User: The target is a putative restriction endonuclease domain-containing protein from Chloroflexota, possibly just one domain: MTIDVLPVAGTVSHLPPPPGGRWTVADYERLPDDGQRYELIDGDLRMAPAPNTDHQAAALRIAHYLFTLVEIAGHGRVFAAPIDVELSPTTIVQPDVVVLLHGGAAAITSQRIVGPPDLVVEVVSPGTASYDRREKRDLYAAAGVREYWIADPGHRAVELLTLEGRGYRAEHVYLGQAIIPSAVVPGWTVATDLLFG

The starting design is an 85-residue minibinder: SFARLSRQTKTKLQLAAILIGHLEPKPKKKFKKIFKKLTKDFKKAKTLKELKKVQKDVDKAFDQLAAALRKQLRENGTDTLDHNF

The two are predicted to dock like this:
Amino acid sequence: MTIDVLPVAGTVSHLPPPPGGRWTVADYERLPDDGQRYELIDGDLRMAPAPNTDHQAAALRIAHYLFTLVEIAGHGRVFAAPIDVELSPTTIVQPDVVVLLHGGAAAITSQRIVGPPDLVVEVVSPGTASYDRREKRDLYAAAGVREYWIADPGHRAVELLTLEGRGYRAEHVYLGQAIIPSAVVPGWTVATDLLFG
Amino acid sequence: SFARLSRQTKTKLQLAAILIGHLEPKPKKKFKKIFKKLTKDFKKAKTLKELKKVQKDVDKAFDQLAAALRKQLRENGTDTLDHNF
């Protein structure tokens, strides 16, 4: 008996797994159009919970600043969810906001982004906070994502993770009037509190 | 899919509303009118075909908005890109 998927992060039990139990990008492409947000993480199919209004507001504000300072300014492209990012044949994520600088490693296709963005922003929610911090951190570092921002609307704070070698160098948290010292976004002078409204 | 395209289109309309706020008065009034109509068209769309047409119109208007904002930033000098733009 398959139980309907609850609005929390976790495994997807209502869909038959592929032979061998590991999902691929091809399997992901065959998922039903049921309005759910699916992610594929190293062969494990996951469903993310629906974002609350604080999450949506923070994601939109962050996207607007990044779009202006990167895309309008001519330094790259910026995308907001829903957007699929393929990091490997067994990994597709849906980050809240991504930045692709000119000359970066990621490519834009008609279906999705392929390869690591230069910046990934995830806005945490009550259902995903611990997994977003540890599992996504290792995933993005291994893929070569240069900067990873973890935005927390509850604390009105952003954790900055900067790639150094194969891992993230520092876990510094910015809030209030502090300005995230981004190496990816030219001219980022936005006070962190402005990202949360 | 209708649900996914709907969310993408809604996000772009919301982003446009914020970006329009940064325009000088004349282009701001122009794009407010354009995007007010597009928001009404989005709310009326009930089929995938209708939504795809709205999405194309939104994308076109969004490109024009981005070009107008880029022109404004260029005319005010490259140093005006800051957190308060």

How does it sit?

Expert: The binder's first helix runs from the target's loops around Asp33 and Pro82 to the target helix bearing Leu60, His64 and Phe67. Its third helix meets target Phe67 and Ile72, and its tail reaches target Tyr65 and Thr68. All structures and binding effects here, however plausible, are computed rather than measured.

User: What does the binder mutation I18T do to complex formation?

Expert: Complex formation is predicted to be disfavoured. Like isoleucine, threonine on the first helix touches target Leu60 and His64, and it adds a hydrogen bond to His64. That bond apparently cannot repay the loss of nonpolar bulk.

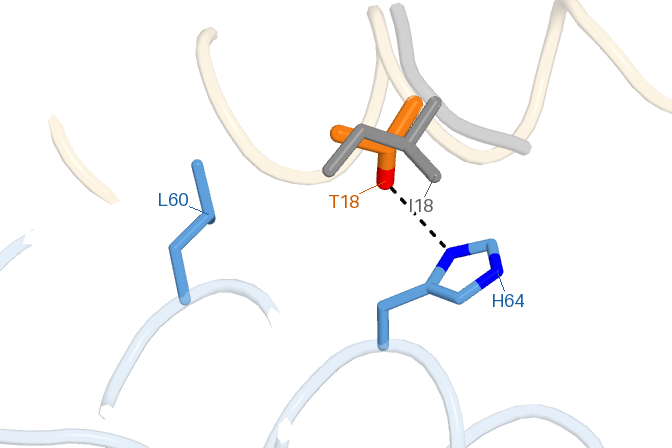
I18T beside target Leu60 and His64, with the old side chain gray, the new one orange and target residues blue. Here and below, any dashes link polar atoms that lie close in one sampled model; the description keeps to bonds found in a majority of the models.

User: Is the R4K, Q14N, F62Y variant worse at binding than the start?

Expert: Yes, it is predicted to be far worse. In the start, binder Arg4 pairs with target Asp84, while binder Gln14 and Phe62 rest on target Leu60 and Phe67, respectively. The variant cannot be placed reliably, so contacts cannot single out a cause.

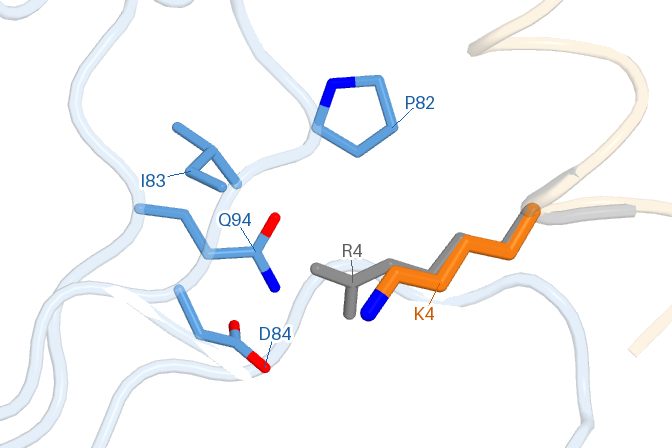
R4K, overlaid on the earlier pose, near target Pro82 and Asp84.

User: Do L15Y, F62R and L69V strengthen or weaken the complex?

Expert: They are predicted to weaken it greatly. The original side chains meet target His64, Phe67 and Ile72, respectively, and the variant has no dependable binding arrangement. Disrupted hydrophobic packing is a plausible cause.

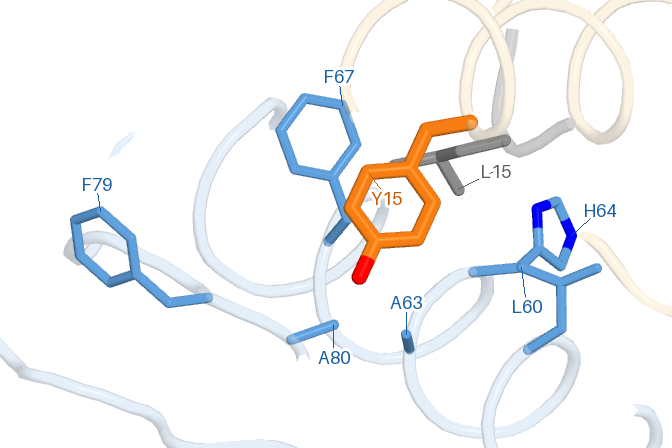
L15Y among target Leu60, Ala63, His64 and Phe67.

User: Does H83F sacrifice binding strength?

Expert: No, predicted strength is preserved. The binder's tail histidine touches target Val190, whereas phenylalanine lies against target Tyr65 and makes a backbone hydrogen bond to it. The trade seems even, and the start remains the current lead.

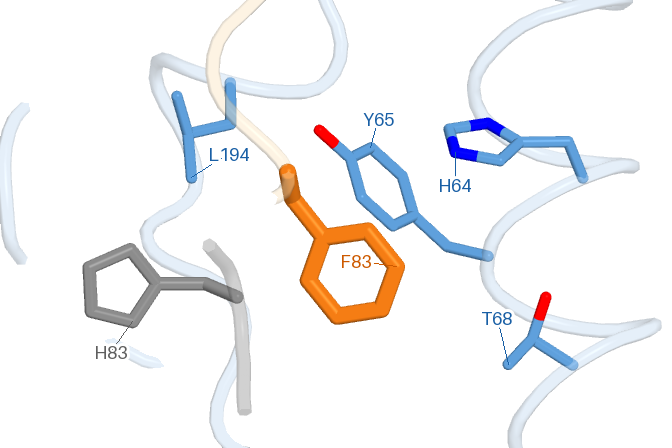
H83F near target Tyr65 and Leu194, with the old binder overlaid on the new pose.

User: How do S1A, L19V and F85L affect complex formation?

Expert: It is predicted to be strongly disfavoured. Binder Ser1 originally hydrogen-bonds to target Asp33, binder Leu19 touches target Phe67, and binder Phe85 spans target His64, Tyr65 and Thr68. All three side chains shrink, but no trustworthy pose emerges to show which loss matters.

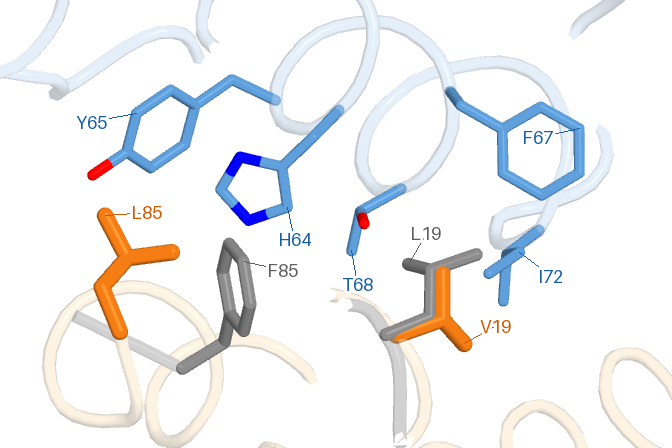
F85L and L19V, overlaid on the earlier pose, near target His64, Tyr65 and Phe67.

User: Is R4K alone worse than the current lead?

Expert: No, they are comparable in predicted binding. Lysine keeps the salt bridge to target Asp84 but gives up arginine's contact with target Pro82, so positive charge may suffice here. This suggests that the earlier trial containing R4K owes its drop to Q14N, F62Y or the combination.

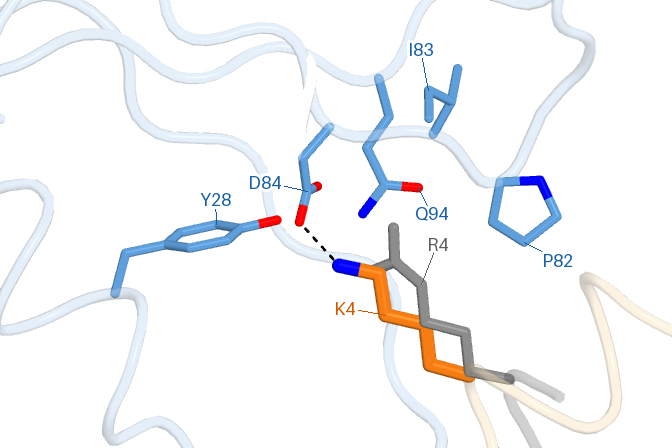
R4K beside target Pro82 and Asp84.

User: Does D79I strengthen or weaken the complex?

Expert: It strengthens the modelled complex greatly and becomes the current lead. Asp79 in the binder's tail has no stable partner, whereas isoleucine nestles against target Thr68. Binder Leu81, His22 and Arg70 also gain packing against target Tyr65, His64 and Ile72, respectively, although Arg70 loses a hydrogen bond. Replacing a charge with a hydrophobic group probably helps the tail settle on the target helix.

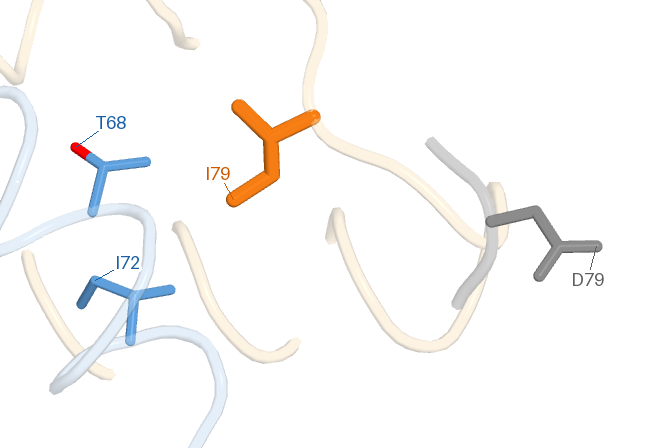
D79I near target Thr68 and Ile72, with the old binder overlaid on the new pose.

User: Does I18L sacrifice binding strength?

Expert: No, predicted strength improves, and I18L joins D79I in the current lead. Both isomers touch target Leu60 and His64, but binder Leu15 now reaches target Ala63, and binder His22 reaches target Thr68. Leucine branches farther from the backbone, which may suit both the helix and this surface.

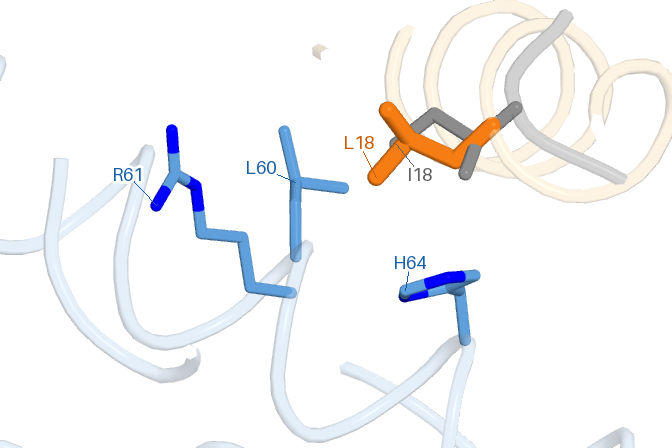
I18L beside target Leu60, Arg61 and His64.

User: What do R4W, K10Q and H83F do to complex formation?

Expert: They are predicted to disfavour it. Binder Trp4 spreads over target Pro82, Ile83, Asp84 and Gln94 but forfeits the salt bridge. Binder Phe83 keeps the packing on target Tyr65 and Leu194 that His83 has in the current lead, without its hydrogen bond to Tyr65. Binder position 10 makes no lasting contact either way. Either lost polar interaction could contribute.

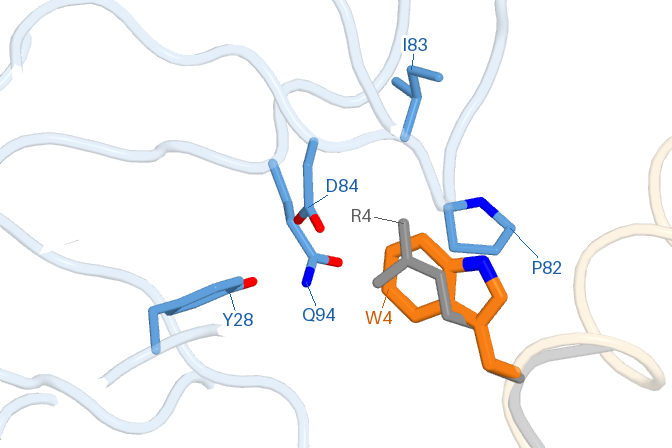
R4W among target Pro82, Ile83, Asp84 and Gln94.

User: Is H83Y worse at binding than the current lead?

Expert: Yes, it is predicted to be worse. Tyrosine still lies against target Tyr65 and Leu194 but lacks histidine's hydrogen bond to Tyr65. The start also lacks that bond, which may explain why replacing histidine costs nothing there.

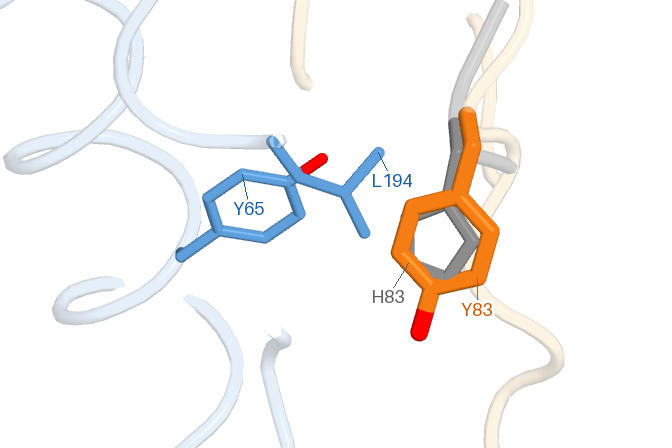
H83Y beside target Tyr65 and Leu194.

User: Does H83I strengthen or weaken the complex?

Expert: It is expected to weaken it. Isoleucine keeps neither histidine's hydrogen bond nor its packing on target Tyr65 and Leu194. A flat, polar ring seems to fit this spot better.

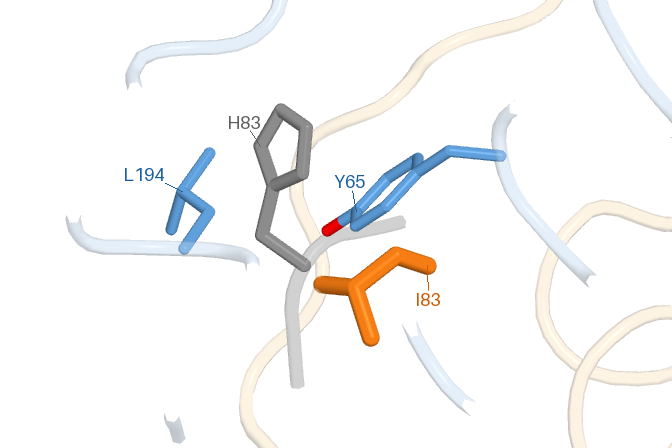
H83I near target Tyr65 and Leu194.

User: Does L18Q sacrifice binding strength?

Expert: Yes, computed strength falls. Glutamine retains contact with target Leu60 and His64 and adds a hydrogen bond to His64. As with threonine, that bond seems a poor substitute for a nonpolar side chain.

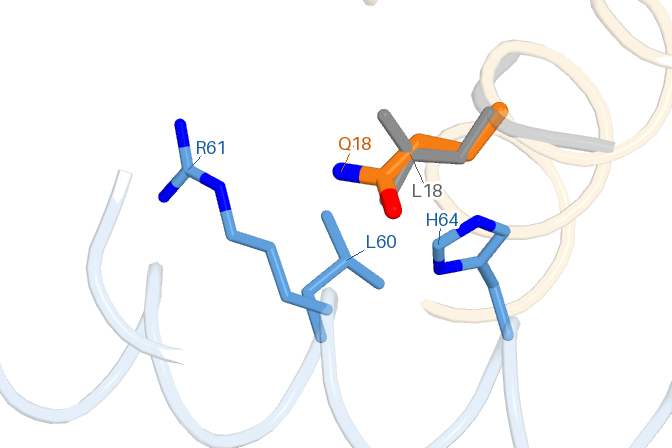
L18Q beside target Leu60, Arg61 and His64.

User: How do S1G, L48K and A66V affect complex formation?

Expert: They are predicted to leave it about the same. Binder Gly1 keeps a backbone hydrogen bond to target Asp33, and binder position 48 stays off the interface. On the binder's third helix, Val66 presses against target Phe67 and Ile72, which alanine only grazes. With no net benefit, none is carried forward.

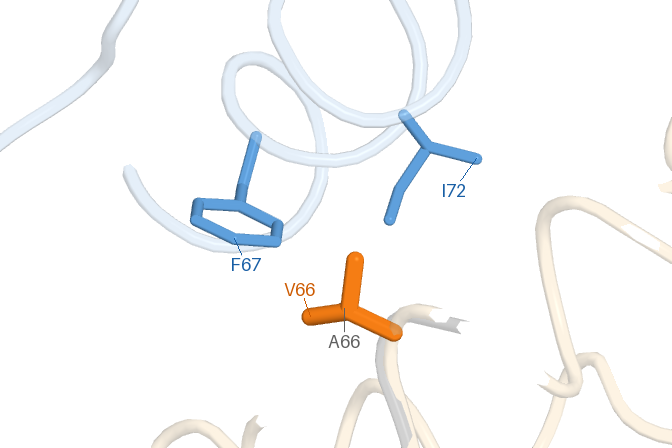
A66V beside target Phe67 and Ile72.

User: Is L18R worse than the current lead?

Expert: Yes, predicted binding is worse. Arginine still touches target Leu60 and His64, while binder Phe85 loses contact with target Tyr65. A positive charge may sit poorly on this partly hydrophobic patch near target Arg61.

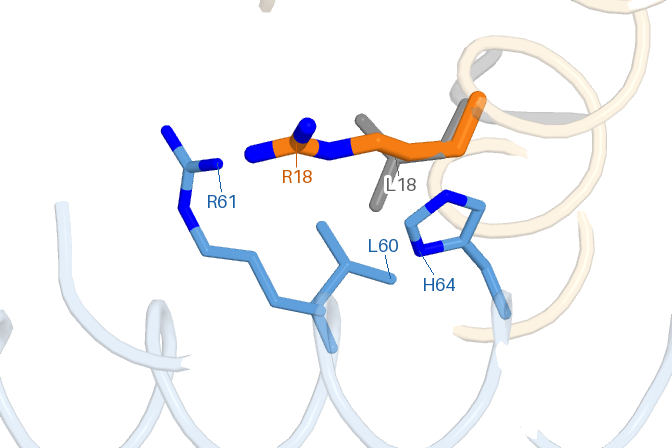
L18R beside target Leu60, Arg61 and His64.

User: Does L15F strengthen or weaken the complex?

Expert: It is predicted to weaken it sharply. Phenylalanine keeps leucine's contacts with target Ala63 and His64 and adds target Phe67. However, binder Arg4, Arg7 and Thr11 lose their respective interactions with target Asp84, Pro82 and Ala81. The larger ring may lever the first helix away from that loop.

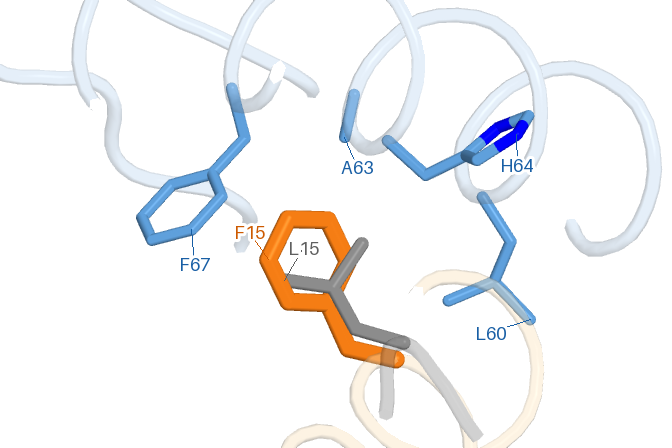
L15F among target Leu60, Ala63, His64 and Phe67.

User: Do A3H, H22N and R70K sacrifice binding strength?

Expert: No, predicted strength improves, and all three enter the current lead. Where binder Ala3 only brushes target Gly35, His3 rests on target Asp33 and Gly35 and hydrogen-bonds to Asp33. Binder Asn22 keeps histidine's bond to target His64 and adds one to target Thr68. Binder Lys70 stays on target Ile72 but loses arginine's bond to the backbone of target Glu71. The new hydrogen bonds may explain the gain, though no mutation is isolated.

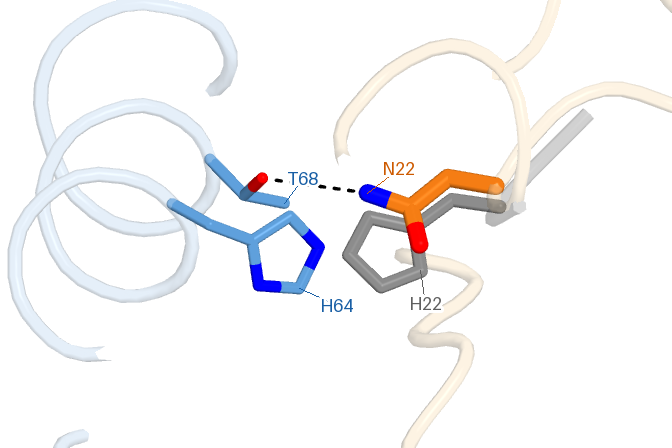
H22N beside target His64 and Thr68.

User: What do F2L, L18I and L69I do to complex formation?

Expert: It is predicted to be disfavoured. Each position keeps its target partners: Asp33 for binder Leu2, Leu60 and His64 for binder Ile18, and Ile72 for binder Ile69. Binder Asn22 loses its bond to target Thr68, though other bonds appear. The result fits the earlier preference for binder Leu18 without proving it responsible.

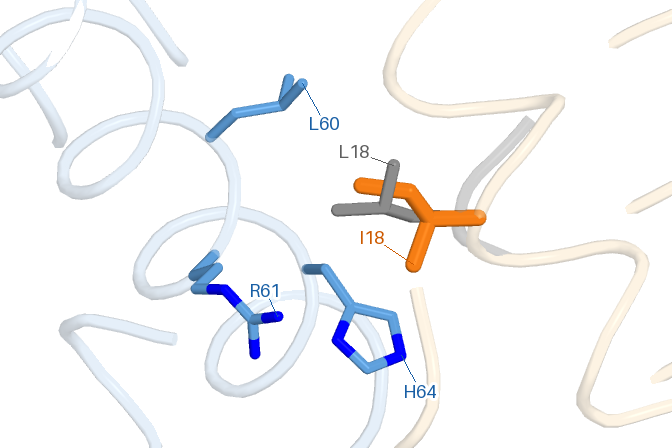
L18I beside target Leu60, Arg61 and His64.

User: Is L81S worse at binding than the current lead?

Expert: Yes, it is predicted to be worse. Leucine in the binder's tail covers target Tyr65 and Thr68, while serine finds no lasting partner. Binder His83 also loses its hold on target Tyr65 and Leu194, suggesting that the leucine positions its neighbour.

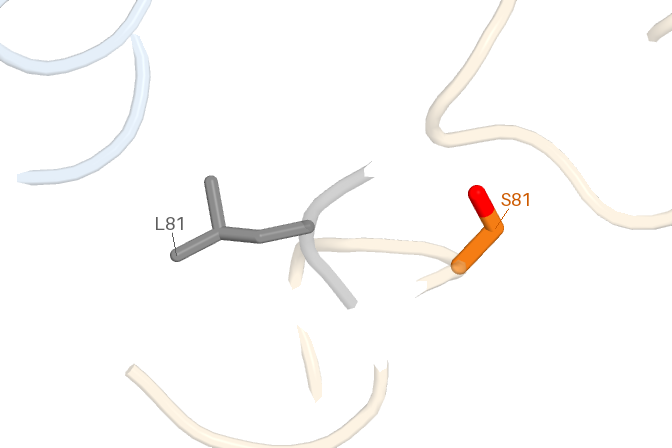
L81S, with the old binder overlaid on the new pose and no target residue close enough to draw.

User: Which design ranks best overall?

Expert: The one carrying A3H, I18L, H22N, R70K and D79I, which has a confidently modelled interface and is predicted to bind far better than the start: SFHRLSRQTKTKLQLAALLIGNLEPKPKKKFKKIFKKLTKDFKKAKTLKELKKVQKDVDKAFDQLAAALKKQLRENGTITLDHNF

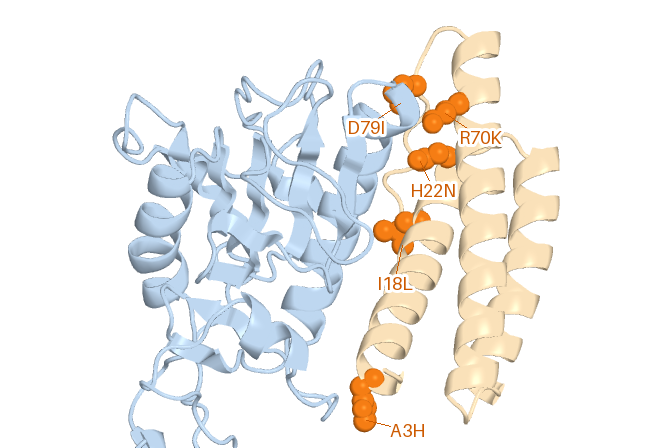
The whole final complex, with the target pale blue, the binder pale orange and side chains that differ from the start as orange spheres.

User: What does this target want from a binder?

Expert: The predictions favour well-fitted nonpolar side chains along the target helix from Leu60 to Ile72. On the binder, that means leucine at 15 and 18, with Ile79 and Leu81 anchoring the tail. Binder Leu19, Phe62, Leu69 and Phe85 also cover this helix, though they are changed only in groups.

Around that core, the favoured polar contacts are binder His83 bonded to target Tyr65, and arginine or lysine at binder position 4 facing target Asp84. Binder His3 and Asn22 add hydrogen bonds, but are supported only as a set with Lys70.

The predictions argue against a bulky ring at binder position 15, polar or charged residues at 18, aspartate at 79, serine at 81, and replacing His83 once the tail is anchored. An added contact does not ensure stronger predicted binding, especially when it displaces others.